User: The target is the GrdX protein from Oceanospirillales.

Target sequence: MNRNILIITNNPMVEAKLAAYNQQFCDNYEQVLLTVRDKIHGGAKLVTHPLSGSVKPGETPYRSVAIDDIEDDLDMQSLSMIESAIDRLYTMTRHGCRQYSQTVMDDFQLIDYNLLLTGLESVMSSKSCKA

Starting nanobody, numbered sequentially along the chain: QVQLVESGGGLVQAGGSLRLSCAASRRLSSLKTMAWFRQAPGKEREFVAKILTIFGSTTYGDSVKGRFTISRDKGKNTVYLQMDSLKPEDTAVYYCAADEGYVVIGEAEEYDYWGQGTQVTVSS

Predicted complex (target, then binder):
């Protein structure tokens, strides 16, 4: 089954390396999550998880989310997951943000890119050998 | 449960070299960040180096940059710390640390798993 994959991201590495996918580039982390929520209300479904508990600190400046950009009925699981991610973002940013060196920023970009790829590969591998 | 076992510590003269090893009880694909910390007597634990095991991306503390190299061997589930141009100030207990997630900042409290440490002593 083919999906209508749309990547919503603020990560320049994702923008550059995954140019073969349809993308919507956002200014910041918050706008990524709000854009995803708007798409879900329009009937889209999450393909990758909008929260990552595997990145420390959780105040990463980059987020990428892949959705199936369809106009189906509201998917309550997707809505629950994106609302949880938005709540976590606002809770975490309540105390301000650190300034990070370029090396740290590059690592955040690389990690976000790899997490997105891992999520995409999980979905795509169910159909064998299609690139 | 993850077990980390450090080895390779010992006594060495200033200017010398040592190579520390940290063998992990789990595959490095499941331990996405591995790091070295050190603690000298009367001092706080200090970040030395980390590696993002999947990518090989490395980060070093300012006091060791250019002298120490962290690396990994995925086949042996082992992370190494090559320590060159050793100084008496490098004398400390060196600890291996690991986390199942990505730890980008070098703060010790972000790591879930710790080894018991190996002593490195650099004589003048």
């Amino acid at each position: 089954m083919n999906r209508n994959i749309l990547i919503i991201t603020n990560n320049p590495m994702v923008e550059a390396k995954l140019a073969a996918y349809n993308q919507q580039f956002c200014d910041n982390y918050e706008q990524v999550l709000l854009t995803v929520r708007d798409k879900i209300h329009g009937g889209a479904k999450l393909v990758t998880h909008p929260l990552s508990g595997s990145v420390k600190p959780g105040e990463t400046p980059y987020r990428s989310v892949a959705i199936d950009d369809i106009e189906d009925d509201l998917d309550m699981q997707s809505l629950s997951m994106i609302e949880s991610a938005i709540d976590r973002l606002y809770t975490m940013t309540r105390h301000g943000c650190r300034q990070y060196s370029q090396t740290v920023m590059d690592d955040f970009q690389l990690i976000d890119y790899n997490l997105l790829l891992t999520g995409l590969e999980s979905v795509m591998s169910s159909k064998s050998c299609k690139a | 449960q993850v077990q980390l076992v450090e080895s390779g510590g010992g006594l060495v003269q200033a200017g010398g070299s040592l190579r520390l090893s940290c063998a992990a009880s789990r595959r490095l694909s499941s331990l996405k960040t591995m790091a070295w910390f050190r603690q000298a007597p009367g001092k706080e634990r200090e970040f030395v180096a980390k590696i993002l095991t999947i990518f090989g991306s490395t980060t070093y503390g300012d006091s060791v940059k250019g002298r120490f190299t962290i690396s990994r061997d995925k086949g042996k589930n082992t992370v190494y710390l090559q320590m060159d141009s050793l100084k008496p100030e490098d004398t400390a207990v060196y600890y291996c640390a690991a986390d199942e997630g990505y730890v980008v900042i070098g703060e010790a409290e972000e790591y879930d798993y710790w080894g018991q440490g190996t002593q490195v002593t650099v004589s003048s």

All structures and binding outcomes here are computed, not measured.

What does K50Y/Y102H do?

Advisor: This variant ranks far lower than the starting design, which remains the baseline. Originally, binder Lys50 in CDR2 forms a salt bridge with target Asp107. Binder Tyr102 in CDR3 makes backbone hydrogen bonds with target Ser54 and Lys56, rests against Val55 and Ile111, and hydrogen-bonds to Asn114. The variant cannot be placed reliably, so lost charge pairing and poorer packing are only possible explanations.

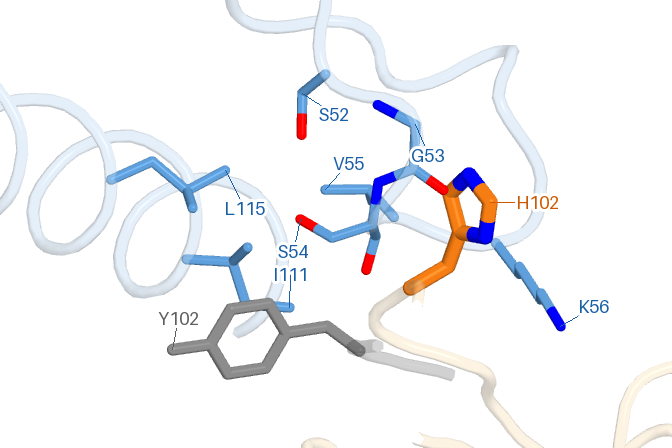
Y102H overlaid on the earlier pose near target Ser54, Val55, Lys56 and Ile111, with the old side chain gray, the new orange and target residues blue. In every panel, a dashed line is a polar contact in that particular model; the text counts only contacts that most of the models share.

User: What about T59N/I105Y?

Advisor: The prediction is essentially unchanged, and the baseline stays. Binder position 59 in CDR2 trades a glancing contact with target Asp107 for one with Thr103. In CDR3, Tyr105 lies against target Tyr100 and Val104 as isoleucine does, suggesting room for a ring but no clear benefit.

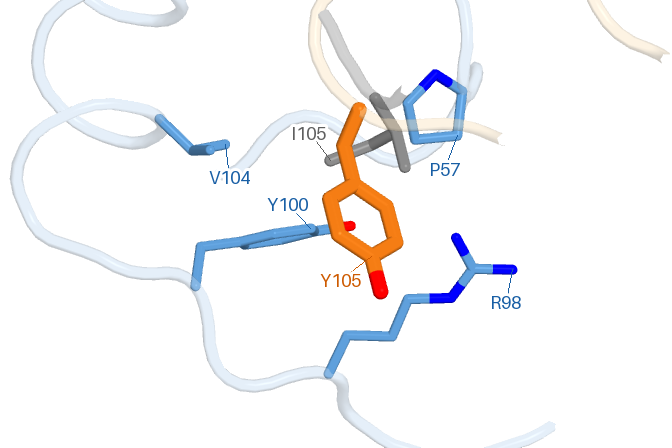
I105Y beside target Pro57, Arg98, Tyr100 and Val104.

User: How does G101E fare?

Advisor: It ranks level with the baseline and is not kept. Binder Gly101 in CDR3 only grazes target Ser54, whereas glutamate rests against Ser54 and Lys56. The added contact brings no evident predicted gain.

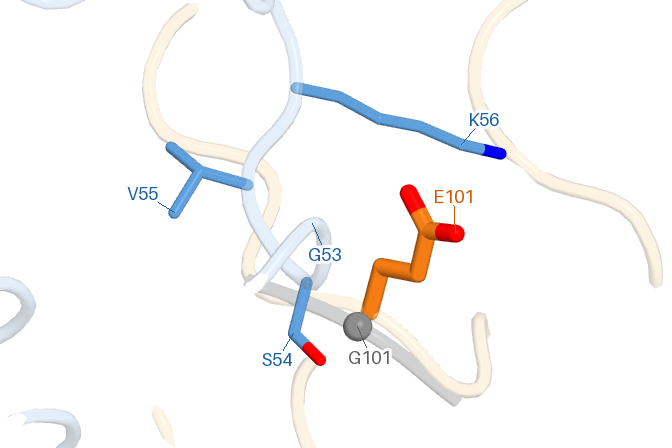
G101E with target Gly53, Ser54, Val55 and Lys56.

User: And V103G?

Advisor: The predicted effect is strongly negative, so valine stays. Binder Val103 in CDR3 leans on target Lys56, and the variant has no dependable pose. Glycine removes that side chain and may also loosen the stretch of backbone that pairs with the target.

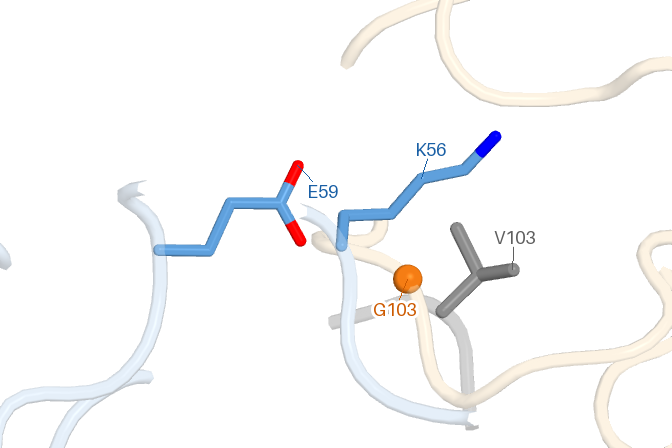
V103G near target Lys56 and Glu59.

User: What happens with L52I/F55Y/I105L?

Advisor: It comes out behind in the prediction and is dropped. In the baseline's CDR2, Leu52 contacts target Asp107 and Ile111, while Phe55 covers target Leu110, Ile111 and Asn114. Binder Ile105 meets target Tyr100 and Val104. The replacements are chemically conservative, but without a reliable pose the cause remains unclear.

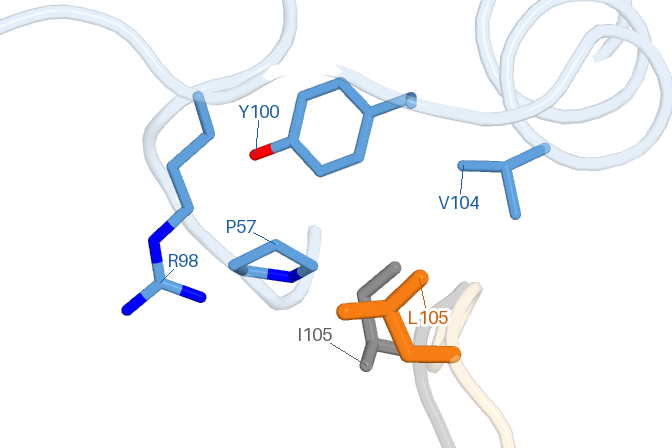
I105L among target Pro57, Arg98, Tyr100 and Val104.

User: What does V104E do?

Advisor: It ranks far lower, leaving the baseline in place. Binder Val104 in CDR3 pairs its backbone with target Lys56 and nestles against the target's own Val104 and Phe108. No trustworthy pose emerges for glutamate, plausibly because burying a charge among these nonpolar side chains is costly.

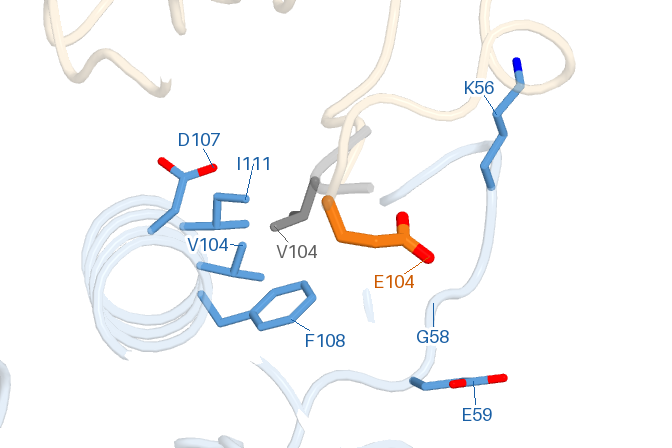
V104E near target Lys56, Val104, Asp107 and Phe108.

User: How about F55L/D112G?

Advisor: This variant comes out ahead in the prediction and becomes the baseline. Binder Leu55 reaches the same helical target residues as phenylalanine: Leu110, Ile111 and Asn114. In CDR3, Gly112 gives up aspartate's faint contact with target Lys56, and elsewhere binder Leu52 loses contact with target Asp107. Leucine may fit the helix more comfortably, although this pair alone cannot assign the credit.

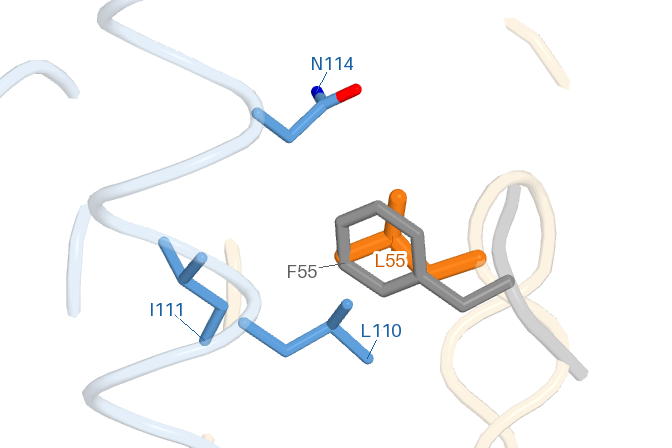
F55L against target Leu110, Ile111 and Asn114.

User: What follows from S57N/V104G/E110D?

Advisor: It falls far behind in the prediction and is discarded. In the baseline, Ser57 in CDR2 hydrogen-bonds to target Asp107, while Glu110 in CDR3 lies against target Lys56 and makes a backbone hydrogen bond to it. The variant's placement is uncertain. Removing binder Val104's nonpolar side chain is a plausible cause, but the other replacements may contribute.

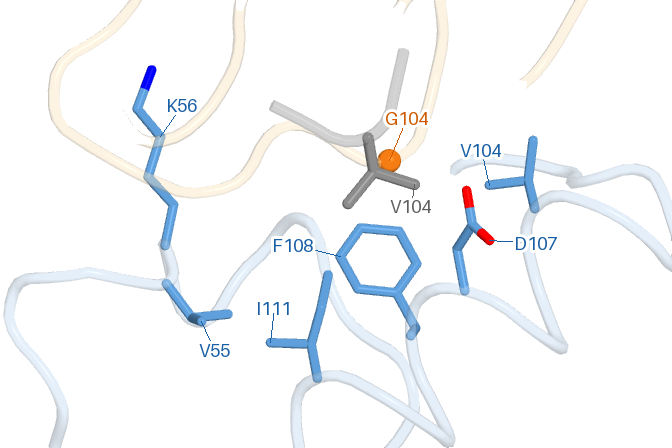
V104G near target Lys56, Val104, Phe108 and Ile111.

User: And E110Y?

Advisor: The predicted effect is positive, and Tyr110 joins the baseline. It preserves both interactions with target Lys56 and also reaches Pro57, whose ring is a natural partner for an aromatic side chain. Elsewhere, binder Glu107 gains a salt bridge with target Arg98, and binder Asp99 and Val104 settle against target Lys56 and Asp107, respectively. Binder Tyr102 loses contact with target Val55. The benefit may combine direct packing with an adjustment of CDR3.

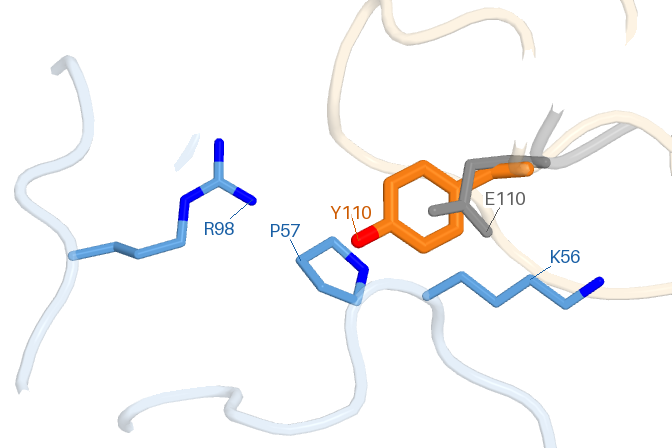
E110Y beside target Lys56, Pro57 and Arg98.

User: What does L55F do here?

Advisor: It ranks lower, so leucine stays. Binder Phe55 retains target Leu110 and Asn114 but loses Ile111, while binder Leu52 regains target Asp107. This isolates a predicted preference for leucine over phenylalanine, perhaps a matter of shape since both are nonpolar.

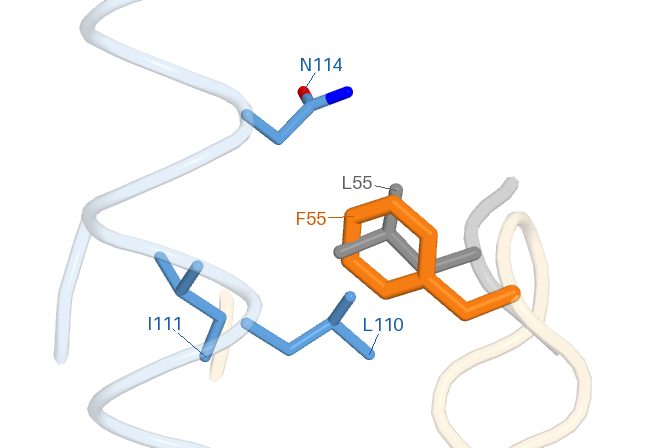
L55F with target Leu110, Ile111 and Asn114.

User: And L55F/S57A/Y102F?

Advisor: The combination comes out behind in the prediction and is not kept. Binder Phe55 keeps leucine's partners this time, but Ala57 loses the hydrogen bond to target Asp107. Binder Phe102 preserves the backbone pairing while losing the bond to target Asn114. Either missing hydroxyl could matter, though L55F is already unfavorable alone.

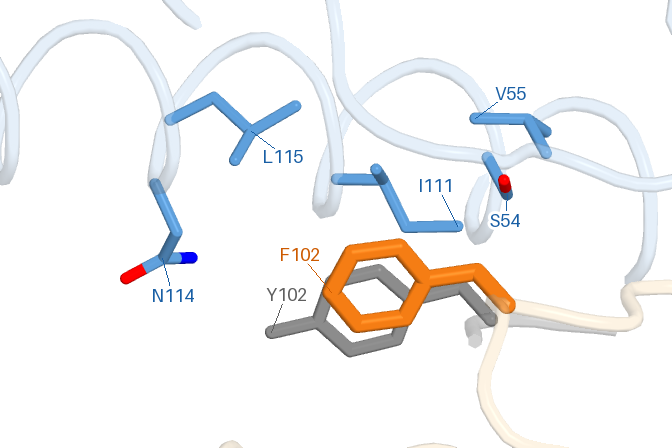
Y102F near target Ser54, Val55, Ile111 and Asn114.

User: How does L55F/V104A/I105L compare?

Advisor: Its predicted effect is strongly negative, and the baseline holds. Binder Ala104 keeps the backbone bond to target Lys56 and contact with Phe108, but no longer reaches target Val104 or Asp107. Binder Leu105 retains isoleucine's partners, while Phe55 loses target Ile111. Alanine may underfill its site, adding to the cost of L55F.

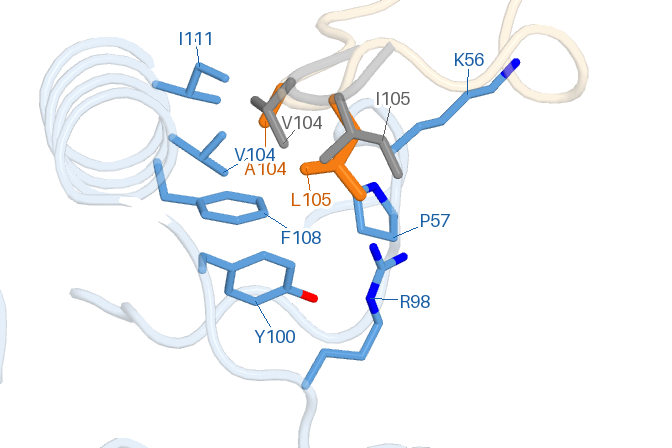
V104A/I105L among target Pro57, Tyr100, Val104 and Phe108.

User: What about V104F/I105L?

Advisor: This pair ranks far lower and is set aside. Binder Phe104 spreads onto target Val55, Pro57 and Ile111 but leaves target Val104. Binder Leu105 keeps only target Pro57, losing Tyr100 and Val104. The binder also loses its Glu107 salt bridge to target Arg98 and its Tyr110 contact with target Pro57. The bulky ring may displace the surrounding loop even while gaining contacts itself.

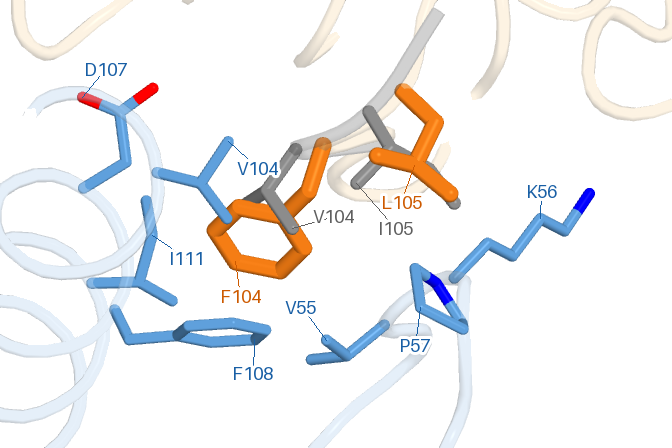
V104F/I105L with target Val55, Pro57, Val104, Phe108 and Ile111.

User: What happens with L55Q/S57H?

Advisor: The predicted effect is negative, so neither replacement is kept. Binder His57 still hydrogen-bonds to target Asp107 and adds contact with Leu110. Binder Gln55 retains only target Asn114, suggesting that a polar side chain covers target Leu110 and Ile111 poorly, though its effect is not isolated.

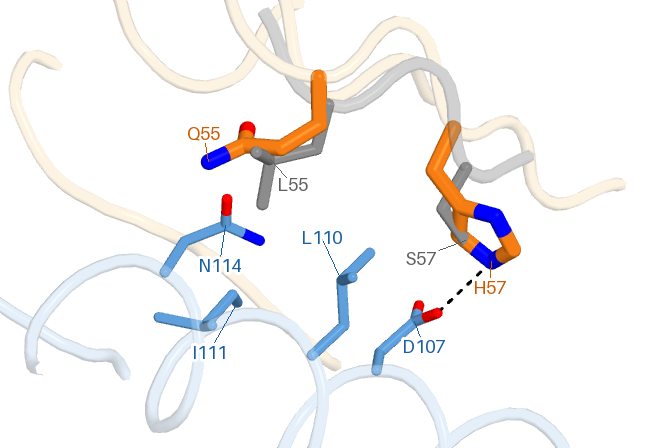
L55Q/S57H beside target Asp107, Leu110, Ile111 and Asn114.

User: And L55R/Y102F/Y110L?

Advisor: It ranks lower than the baseline, which stands. Binder Arg55 merely brushes target Leu110, binder Phe102 lacks the hydrogen bond to target Asn114, and binder Leu110 keeps its backbone bond but loses packing against target Lys56 and Pro57. Binder Ile54 picks up the helix contacts that position 55 vacates, apparently without making up for the combined losses.

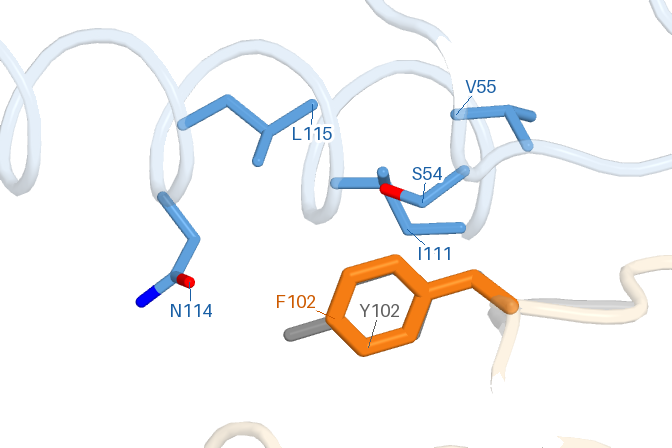
Y102F with target Ser54, Ile111, Asn114 and Leu115.

User: How does L52F/V103E/V104M fare?

Advisor: It comes out far behind in the prediction and is dropped. In the baseline, binder Leu52 touches target Ile111, binder Val103 touches target Lys56, and binder Val104 sits against target Val104, Asp107 and Phe108. The new contacts cannot be modelled with confidence. Both valines are sensitive to other single replacements, which makes them plausible suspects.

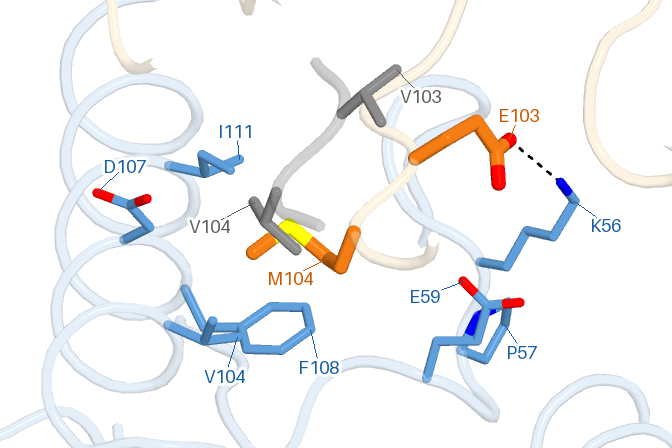
V103E/V104M near target Lys56, Glu59, Val104 and Phe108.

User: What about L52F/G101E/G112D?

Advisor: This variant ranks higher and becomes the baseline. Binder Phe52 reaches target Asp107 as well as Ile111, binder Glu101 rests against target Ser54 and Lys56, and binder Asp112 forms a salt bridge with target Lys56 where glycine has no steady contact. Binder Tyr102 regains target Val55, and binder Tyr110 hydrogen-bonds to target Arg98. In exchange, binder Leu55 loses target Ile111, and binder Ser57 loses its bond to target Asp107. Fuller packing and charge pairing may explain the gain, but no replacement earns the credit alone.

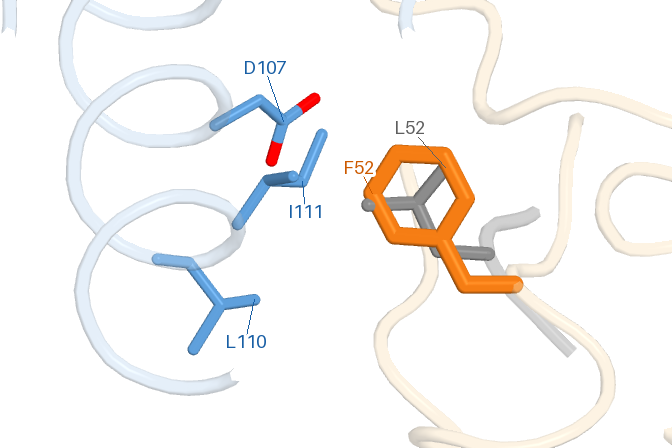
L52F against target Asp107, Leu110 and Ile111.

User: What does L55Y/Y110W do?

Advisor: The ranking is about the same, so the baseline stays. Binder Tyr55 trades target Leu110 for Ile111 and keeps Asn114. Binder Trp110 still covers target Lys56 and Pro57 but loses the hydrogen bond to Arg98. Other changes may compensate: binder Phe52 reaches target Leu110, and binder Thr59 hydrogen-bonds to target Asp107.

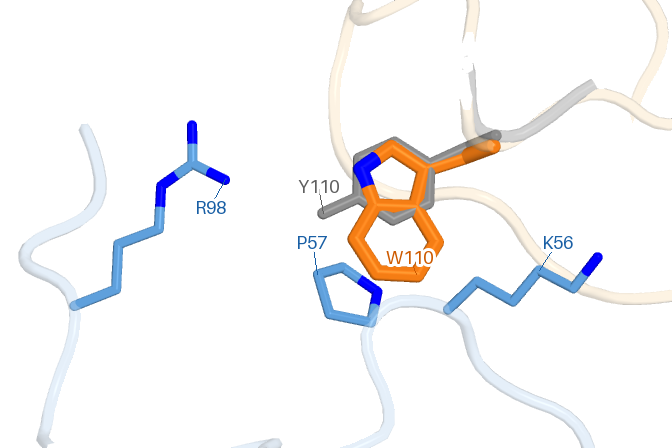
Y110W beside target Lys56, Pro57 and Arg98.

User: Which design is best overall?

Advisor: The best carries L52F/F55L/G101E/E110Y, with position 112 back at its original aspartate. It comes out far ahead of the start in the prediction, with moderate confidence in its modelled interface.

Final sequence: QVQLVESGGGLVQAGGSLRLSCAASRRLSSLKTMAWFRQAPGKEREFVAKIFTILGSTTYGDSVKGRFTISRDKGKNTVYLQMDSLKPEDTAVYYCAADEEYVVIGEAEYYDYWGQGTQVTVSS

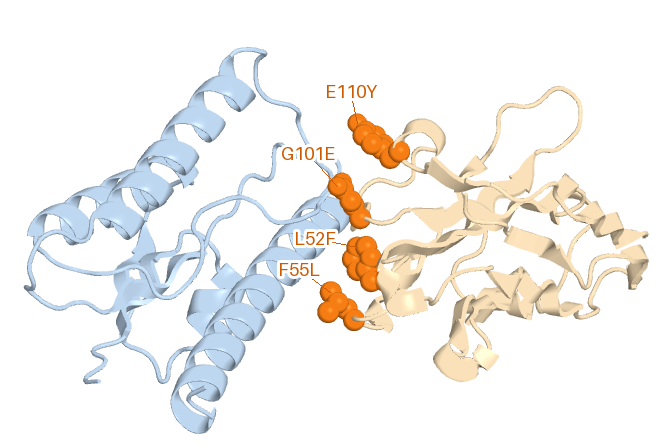
The final complex, with the target pale blue, the binder pale orange and side chains that differ from the start as orange spheres.

User: What does this target want from a binder?

Advisor: The predictions favor a CDR3 that pairs its backbone with the target loop at Ser54 and Lys56, through binder Tyr102 and Val104. Valine is favored at binder positions 103 and 104, and an aromatic ring at 110 to cover target Lys56 and Pro57. The best design also matches charges: binder Asp99 and Asp112 with target Lys56, binder Glu107 with target Arg98, and binder Lys50 with target Asp107.

Along the target helix, the predictions favor nonpolar coverage from binder Phe52, Leu55 and Ile105, with tyrosine tolerated at 55 or 105 in some combinations. They argue against glycine at binder position 103, glutamate at 104 and phenylalanine at 55. Shrinking or enlarging binder Val104, replacing Tyr102, or putting glutamine or arginine at 55 also looks unfavorable, though that evidence comes only from combined replacements.